# Nanobody mutations against the molybdopterin synthase sulfur carrier subunit

A helical arginine, contacted through both its side chain and its backbone, marks the centre of this site on the molybdopterin synthase sulfur carrier subunit from Pseudomonadota. Beside it runs an acidic strand. All structures and binding outcomes here are predictions, with no affinity measurements behind them.

Target sequence: MVKILFFGDLVDTLGMASDEIELQPDVTDVERLLFVLSRRGEMWKKMLLGNPKLSVTVNKQFAEKSSAVKDGDEIALVGFAVA

Starting nanobody: QVQLQESGGGLVQAGGSLRLSCAASGRTFSFSAMGWYRQAPGKEREFVATIAYRGNTNYADSVKGRFTISRDNAKNTVYLQMNSLKPEDTAVYYCAASRLRSVSGVVTDEDGYDYWGQGTQVTVSS

Structure prediction before any mutation:
Amino acid sequence: MVKILFFGDLVDTLGMASDEIELQPDVTDVERLLFVLSRRGEMWKKMLLGNPKLSVTVNKQFAEKSSAVKDGDEIALVGFAVA
Amino acid sequence: QVQLQESGGGLVQAGGSLRLSCAASGRTFSFSAMGWYRQAPGKEREFVATIAYRGNTNYADSVKGRFTISRDNAKNTVYLQMNSLKPEDTAVYYCAASRLRSVSGVVTDEDGYDYWGQGTQVTVSS
């Protein structure tokens, strides 16, 4: 399981402050994780795939889309709506 | 693979109640969001309700206050309690499950569901 925390505008727009998910074997980096989450709904796609201001940390360190994710990681997503 | 089997459909008078069940079999049901969709003749399939593993829910506006989705994770079963039924609730009701395994994530987008049952007919007479 990985723990996901939502910050910024994401709590209100996605409707949750945290989640726990089980990684499938092919979900090995941030980009793949964001894609899997985006299938939940249109707002998820907009905020996670269509948001250039999305910031990600893995275990409290800033990460890029290619950064690895693994079982036991804590992932923070910080997103702000563009005015 | 996950197989979904709906049951509990039938004919009921307006104002009546029905309880649909959806049993999942095959691989682990744990952490999958489950949902109900419905399709009336000549209409597109529409969202009814969804429930996450943790039990948080989301409903279509047309059914809020009348329908209740619930799940029994030990039995791999999701339920739809339908109260105060109206003729416009007449449809084939489909159970659906997401491949995404998440404790609290609901799925409201039809494309986010990977497994579908064959459907059960609900007919509400006036």

Numbering is sequential along each chain and follows no antibody scheme. The nanobody's CDR3 pairs with the backbone of target Glu20 and Glu22, then passes over the central arginine, Arg40, and forms salt bridges with target Arg39 and Lys45. Each variant is made from, and compared with, the template, meaning the best design so far.

## F31W

F31W, in CDR1, is expected to leave affinity about unchanged. Phe31 rests against target Met1, whereas tryptophan finds no lasting contact, which suggests that this interaction contributes little. The starting design remains the template.

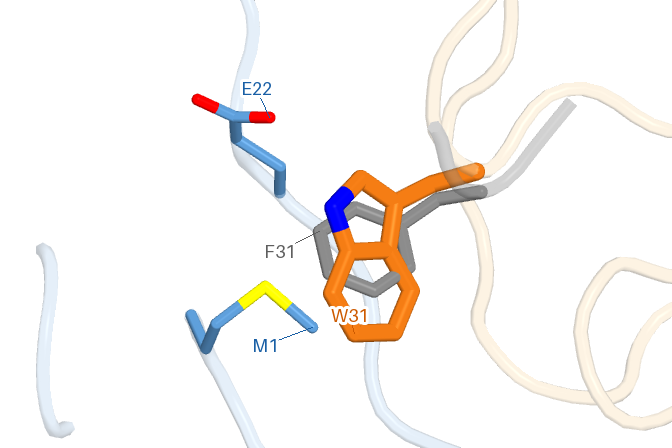
F31W beside target Met1 and Glu22, with the old side chain gray, the new one orange and target residues blue. Each close-up shows one of several predicted models, with close polar atoms joined by dashes; only those that persist from model to model count as bonds in the text.

## L100Y, T108W and G112D

Together, the CDR3 mutations L100Y, T108W and G112D are expected to reduce affinity, and they are dropped. In the template, Leu100 lies against target Val36 and Arg40, Thr108 pairs with the Arg40 backbone, and Gly112 grazes Arg39. The variant cannot be placed reliably. Added bulk may be responsible, but no single mutation can be blamed.

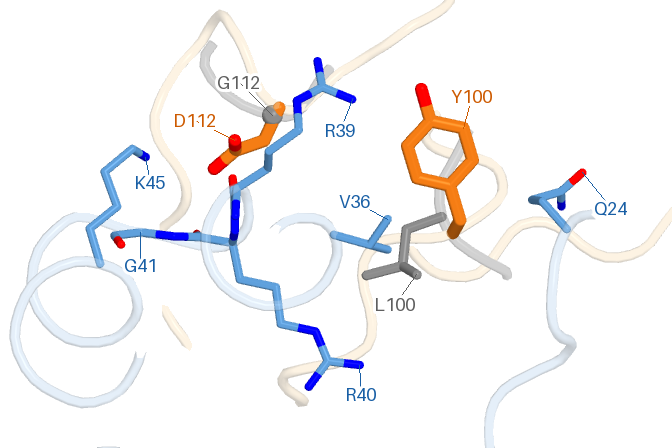
L100Y and G112D laid onto the template's pose, near target Val36, Arg39 and Arg40.

## L100Q

The L100Q variant is predicted to bind better and becomes the template. Glutamine keeps leucine's packing against target Val36 and Arg40 while adding hydrogen bonds to the Val36 backbone and to Arg40, so its amide probably suits this partly polar surface. Nearby, binder Gly105 gains a backbone hydrogen bond to target Asp19, while binder Ser104 loses its side-chain bonds to Ser18 and Asp19.

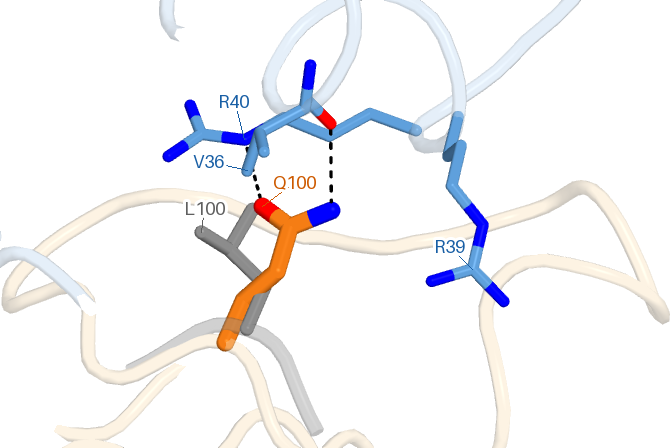
L100Q with target Val36, Arg39 and Arg40.

## R101K

Predicted binding stays about level with R101K, which is not adopted. Lysine preserves the backbone pairing and packing with target Glu22 but loses arginine's salt bridge to it. That charge pair appears dispensable.

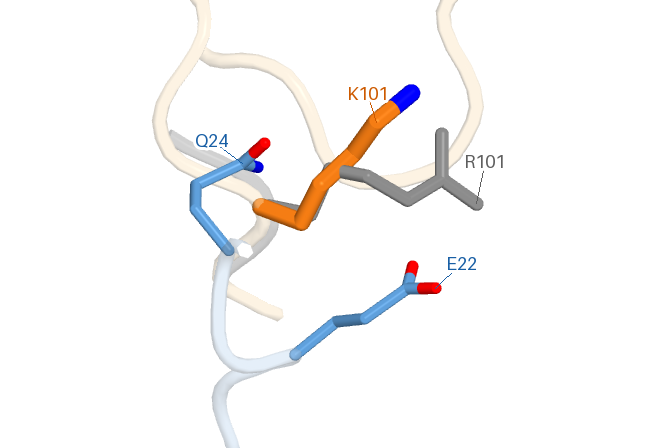
R101K beside target Glu22 and Gln24.

## V107P

V107P is expected to reduce affinity, so valine stays. Binder Val107 leans on target Arg40, and the proline variant has no dependable bound model. Proline's ring restricts the backbone and may spoil the fit against the arginine.

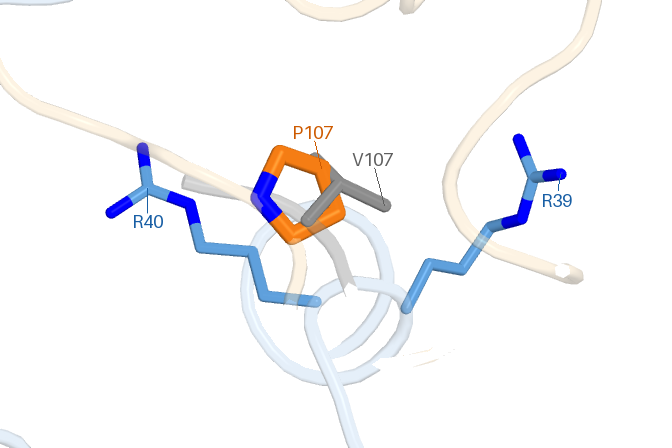
V107P near target Arg39 and Arg40.

## R101G

With R101G, the nanobody is predicted to bind about as well, and the template stands. Glycine gives up the packing and salt bridge with target Glu22 but keeps the backbone hydrogen bond, while binder Phe31 settles against target Met1. As with lysine, the main chain seems to do the work at position 101.

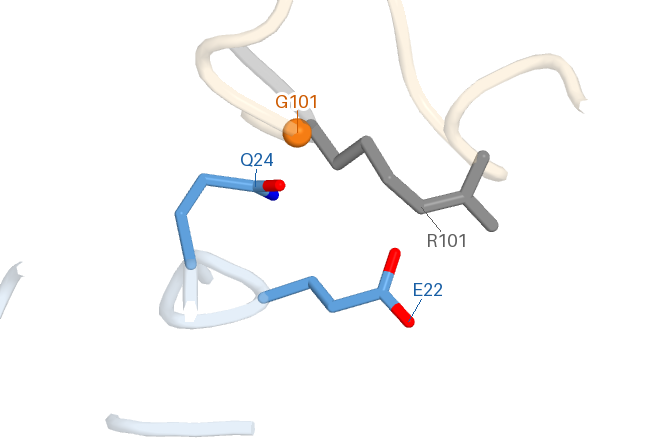
R101G with target Glu22 and Gln24.

## S102R

S102R is expected to reduce affinity sharply and is discarded. Binder Ser102 hydrogen-bonds to target Asp19 and Arg40, bridging strand and helix. No trustworthy pose emerges with arginine, which is plausibly too long for this space and brings a positive charge close to Arg40.

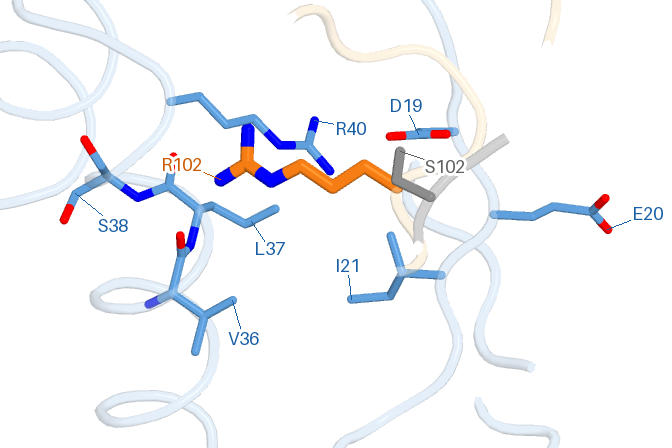
S102R superimposed on the template's pose, among target Asp19, Ile21, Leu37 and Arg40.

## R99Q, G105R and D109Y

The variant combining R99Q, G105R and D109Y is predicted to bind far worse and is set aside. In the template, the backbones of Arg99 and Gly105 bond to target Gln24 and Asp19 respectively. Binder Asp109 pairs with the Arg40 backbone and forms a salt bridge with Lys45, although it sits close to the like-charged Glu42. Tyrosine cannot supply that bridge, but the variant's placement is uncertain and the mutations' effects cannot be separated.

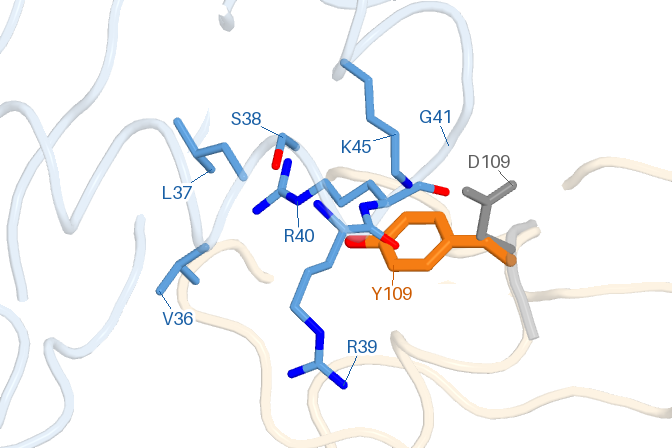
D109Y laid onto the template's pose, near target Arg40, Gly41 and Lys45.

## R99M, Q100E and S102I

R99M, Q100E and S102I are jointly expected to reduce affinity greatly, and none is kept. With no reliable complex, explanations are tentative. Glutamate lacks the amide donor that Gln100 offers the target's Val36 backbone, and isoleucine lacks the hydroxyl linking Ser102 to target Asp19 and Arg40. Methionine could in principle retain the backbone bond to target Gln24.

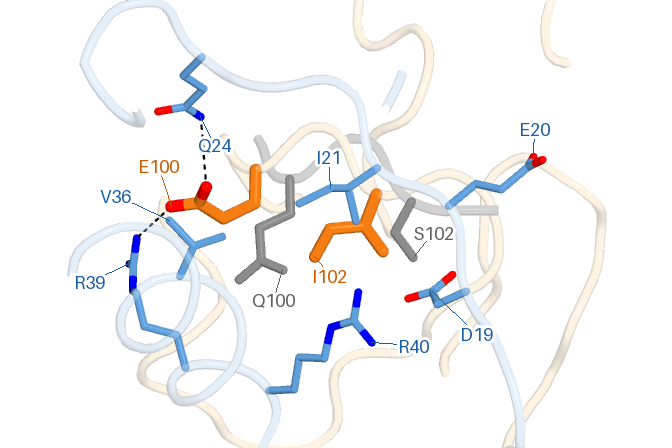
S102I and Q100E with target Asp19, Val36 and Arg40.

## G105D

Much worse binding is predicted for G105D, so glycine is retained. Binder Gly105 bonds through its backbone to target Asp19, and the variant finds no convincing pose. Aspartate may repel Asp19, or the loop may have no room for a side chain here.

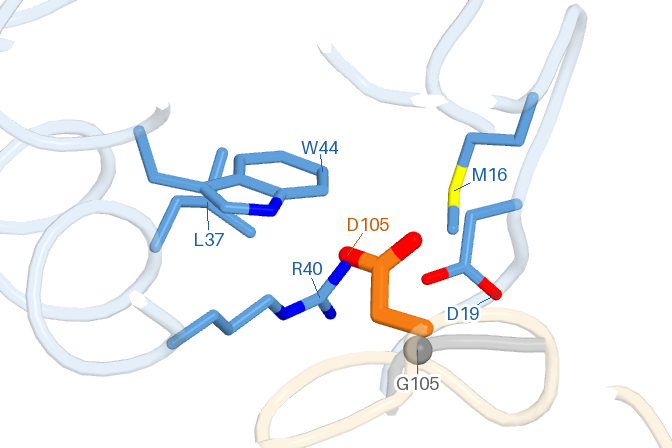
G105D overlaid on the template's pose, near target Met16, Asp19, Arg40 and Trp44.

## R99A

R99A is expected to enhance affinity and joins L100Q in the template. Alanine makes the same backbone hydrogen bond to target Gln24 as arginine does. The long, charged side chain appears unnecessary, though the contacts do not explain the gain.

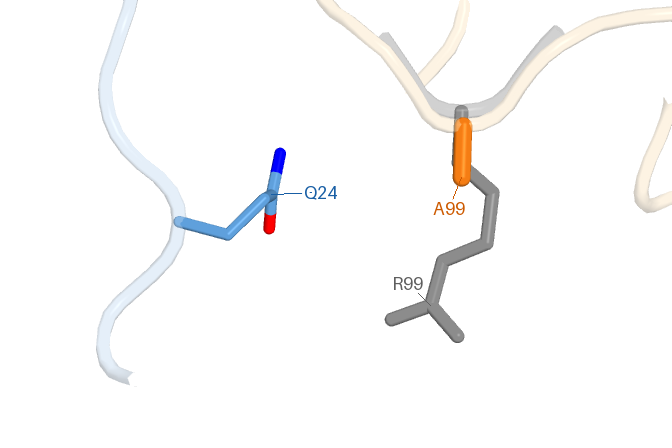
R99A beside target Gln24.

## S104Y

S104Y makes little difference to predicted affinity, and the template keeps serine. Tyrosine maintains the backbone hydrogen bond to target Asp19 and adds packing against that residue. There seems to be room for a ring, without a clear benefit from it alone.

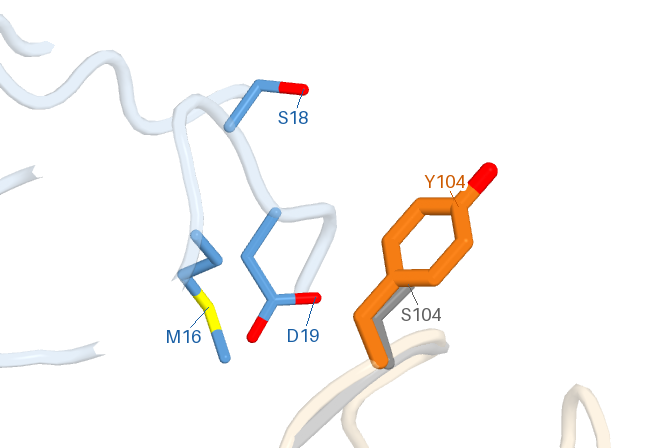
S104Y near target Met16, Ser18 and Asp19.

## Q100F

The Q100F variant is predicted to bind far worse and is rejected. Phenylalanine nestles against target Ile21, Val36 and Leu37, but forfeits glutamine's hydrogen bonds and its packing against Arg40. Broader hydrophobic contact apparently cannot replace those interactions.

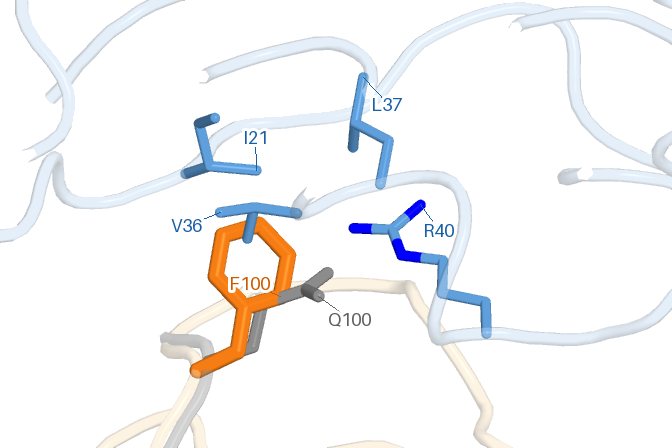
Q100F among target Ile21, Val36, Leu37 and Arg40.

## Q100V

Q100V is expected to reduce affinity, leaving the template unchanged. The short, nonpolar valine still touches target Val36, but loses the hydrogen bond to its backbone and the contact with Arg40. This fits a need for both reach and a polar tip.

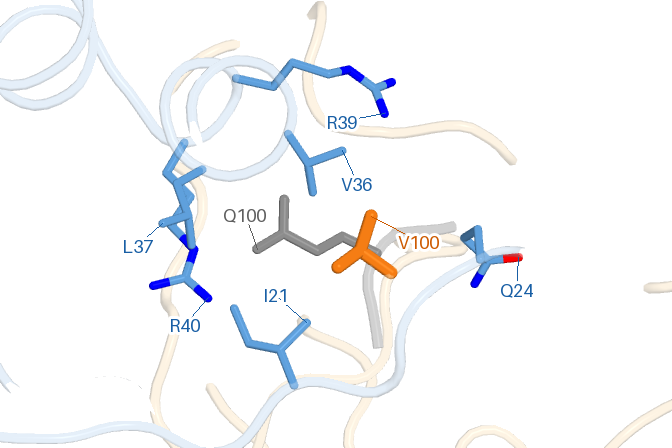
Q100V near target Ile21, Val36 and Arg40.

## Q100Y

For Q100Y, the prediction is much worse binding, and glutamine stays. No credible pose shows what replaces the contacts with target Val36 and Arg40. Tyrosine can form hydrogen bonds, but its rigid ring probably cannot put the hydroxyl where glutamine puts its amide.

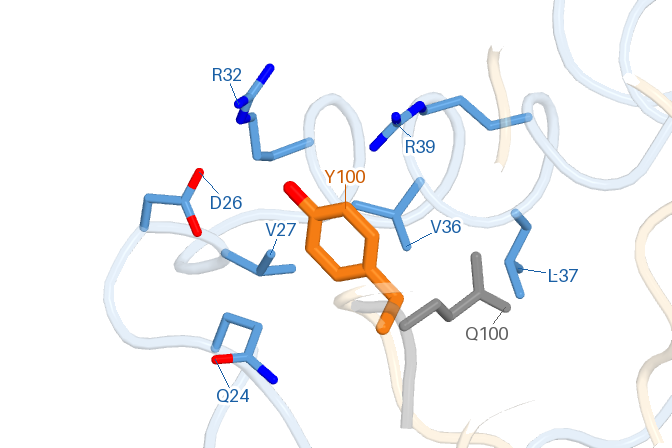
Q100Y with target Gln24, Val36, Leu37 and Arg39.

## V107Q

V107Q is expected to reduce affinity steeply and is not carried forward. Valine offers a compact nonpolar surface to target Arg40, while the glutamine variant cannot be positioned with confidence. Taken with the proline result, this suggests that both shape and hydrophobicity matter at binder position 107.

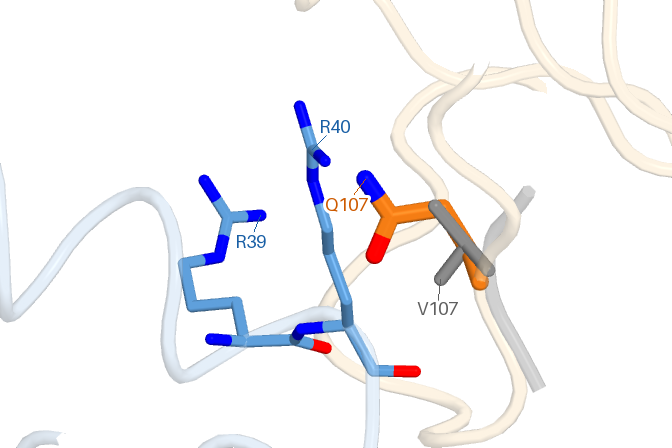
V107Q beside target Arg39 and Arg40.

## S32N, S104Y and V107I

A variant carrying S32N, S104Y and V107I is predicted to bind much like the template and does not replace it. Binder position 32, in CDR1, makes no persistent contact either way. Tyr104 again adds packing against target Asp19, and Ile107 rests on Arg40 as valine does, consistent with tolerance for a similar branched side chain.

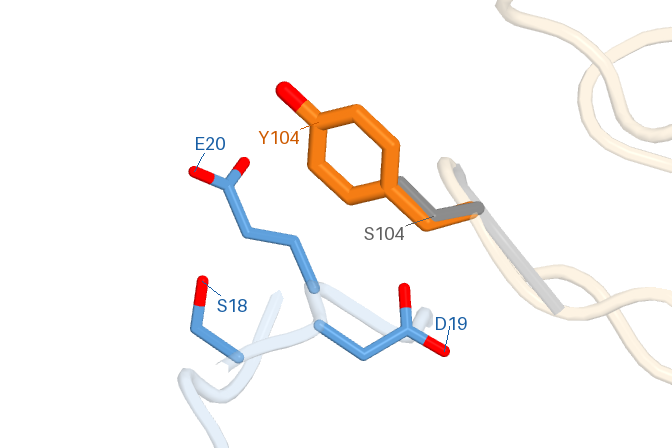
S104Y with target Ser18, Asp19 and Glu20.

## F31L, R101K and S104Y

Combining F31L, R101K and S104Y is expected to enhance affinity, and all three enter the template. Leu31 sits against target Met1, which Phe31 only brushes. Lys101 holds target Glu22 without the salt bridge, and Tyr104 adds packing against Asp19. R101K and S104Y each look neutral alone, but F31L is never tested separately, so the gain belongs to the combination.

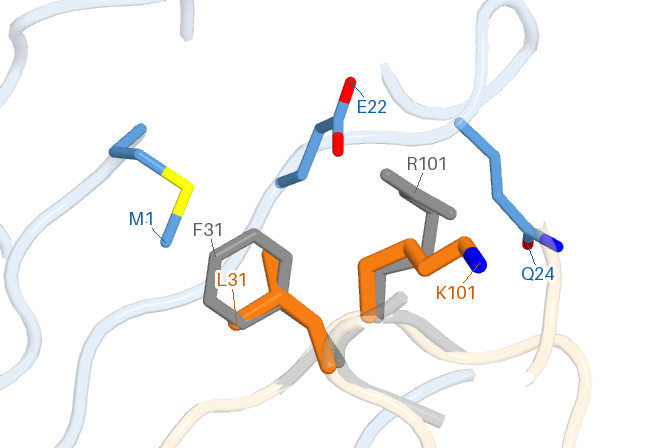
R101K and F31L near target Met1, Glu22 and Gln24.

## Final design: F31L, R99A, L100Q, R101K and S104Y

The best design overall carries these five mutations and is predicted to bind far better than the starting nanobody. Its interface is modelled with moderate confidence.

Final sequence: QVQLQESGGGLVQAGGSLRLSCAASGRTFSLSAMGWYRQAPGKEREFVATIAYRGNTNYADSVKGRFTISRDNAKNTVYLQMNSLKPEDTAVYYCAASAQKSVYGVVTDEDGYDYWGQGTQVTVSS

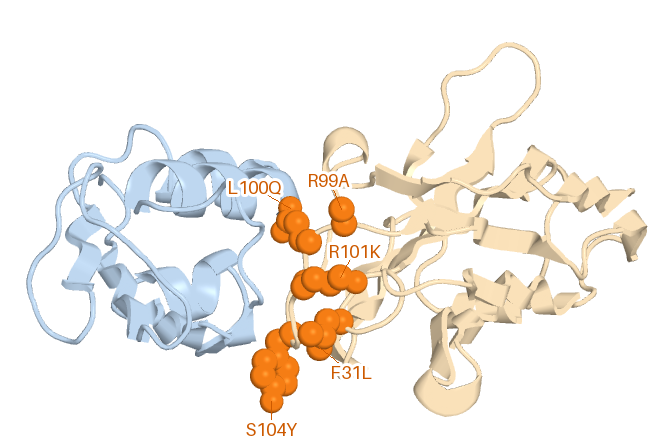
The final complex, with the target pale blue, the binder pale orange and side chains that differ from the start as orange spheres.

## What the target wants from a binder

The predictions favor a CDR3 whose backbone pairs with the target strand through binder positions 101 and 103, and with target Arg40 through 108 and 109. Binder Asp109 and Asp114 complement target Lys45 and Arg39, although neither aspartate is tested alone.

The clearest side-chain preference is glutamine at binder position 100. Its hydrogen bond to the target's Val36 backbone persists in the final model, even though its Arg40 contacts do not. The models also favor a small, polar serine at 102, glycine at 105 and a branched hydrophobic residue at 107. Alanine is preferred to arginine at 99, positions 101 and 104 are more permissive, and leucine at 31 is supported only in combination.

The choices to avoid, on these predictions, are aromatic or purely nonpolar residues at 100, bulky residues at 102, charged replacements for Gly105, and proline or glutamine at 107.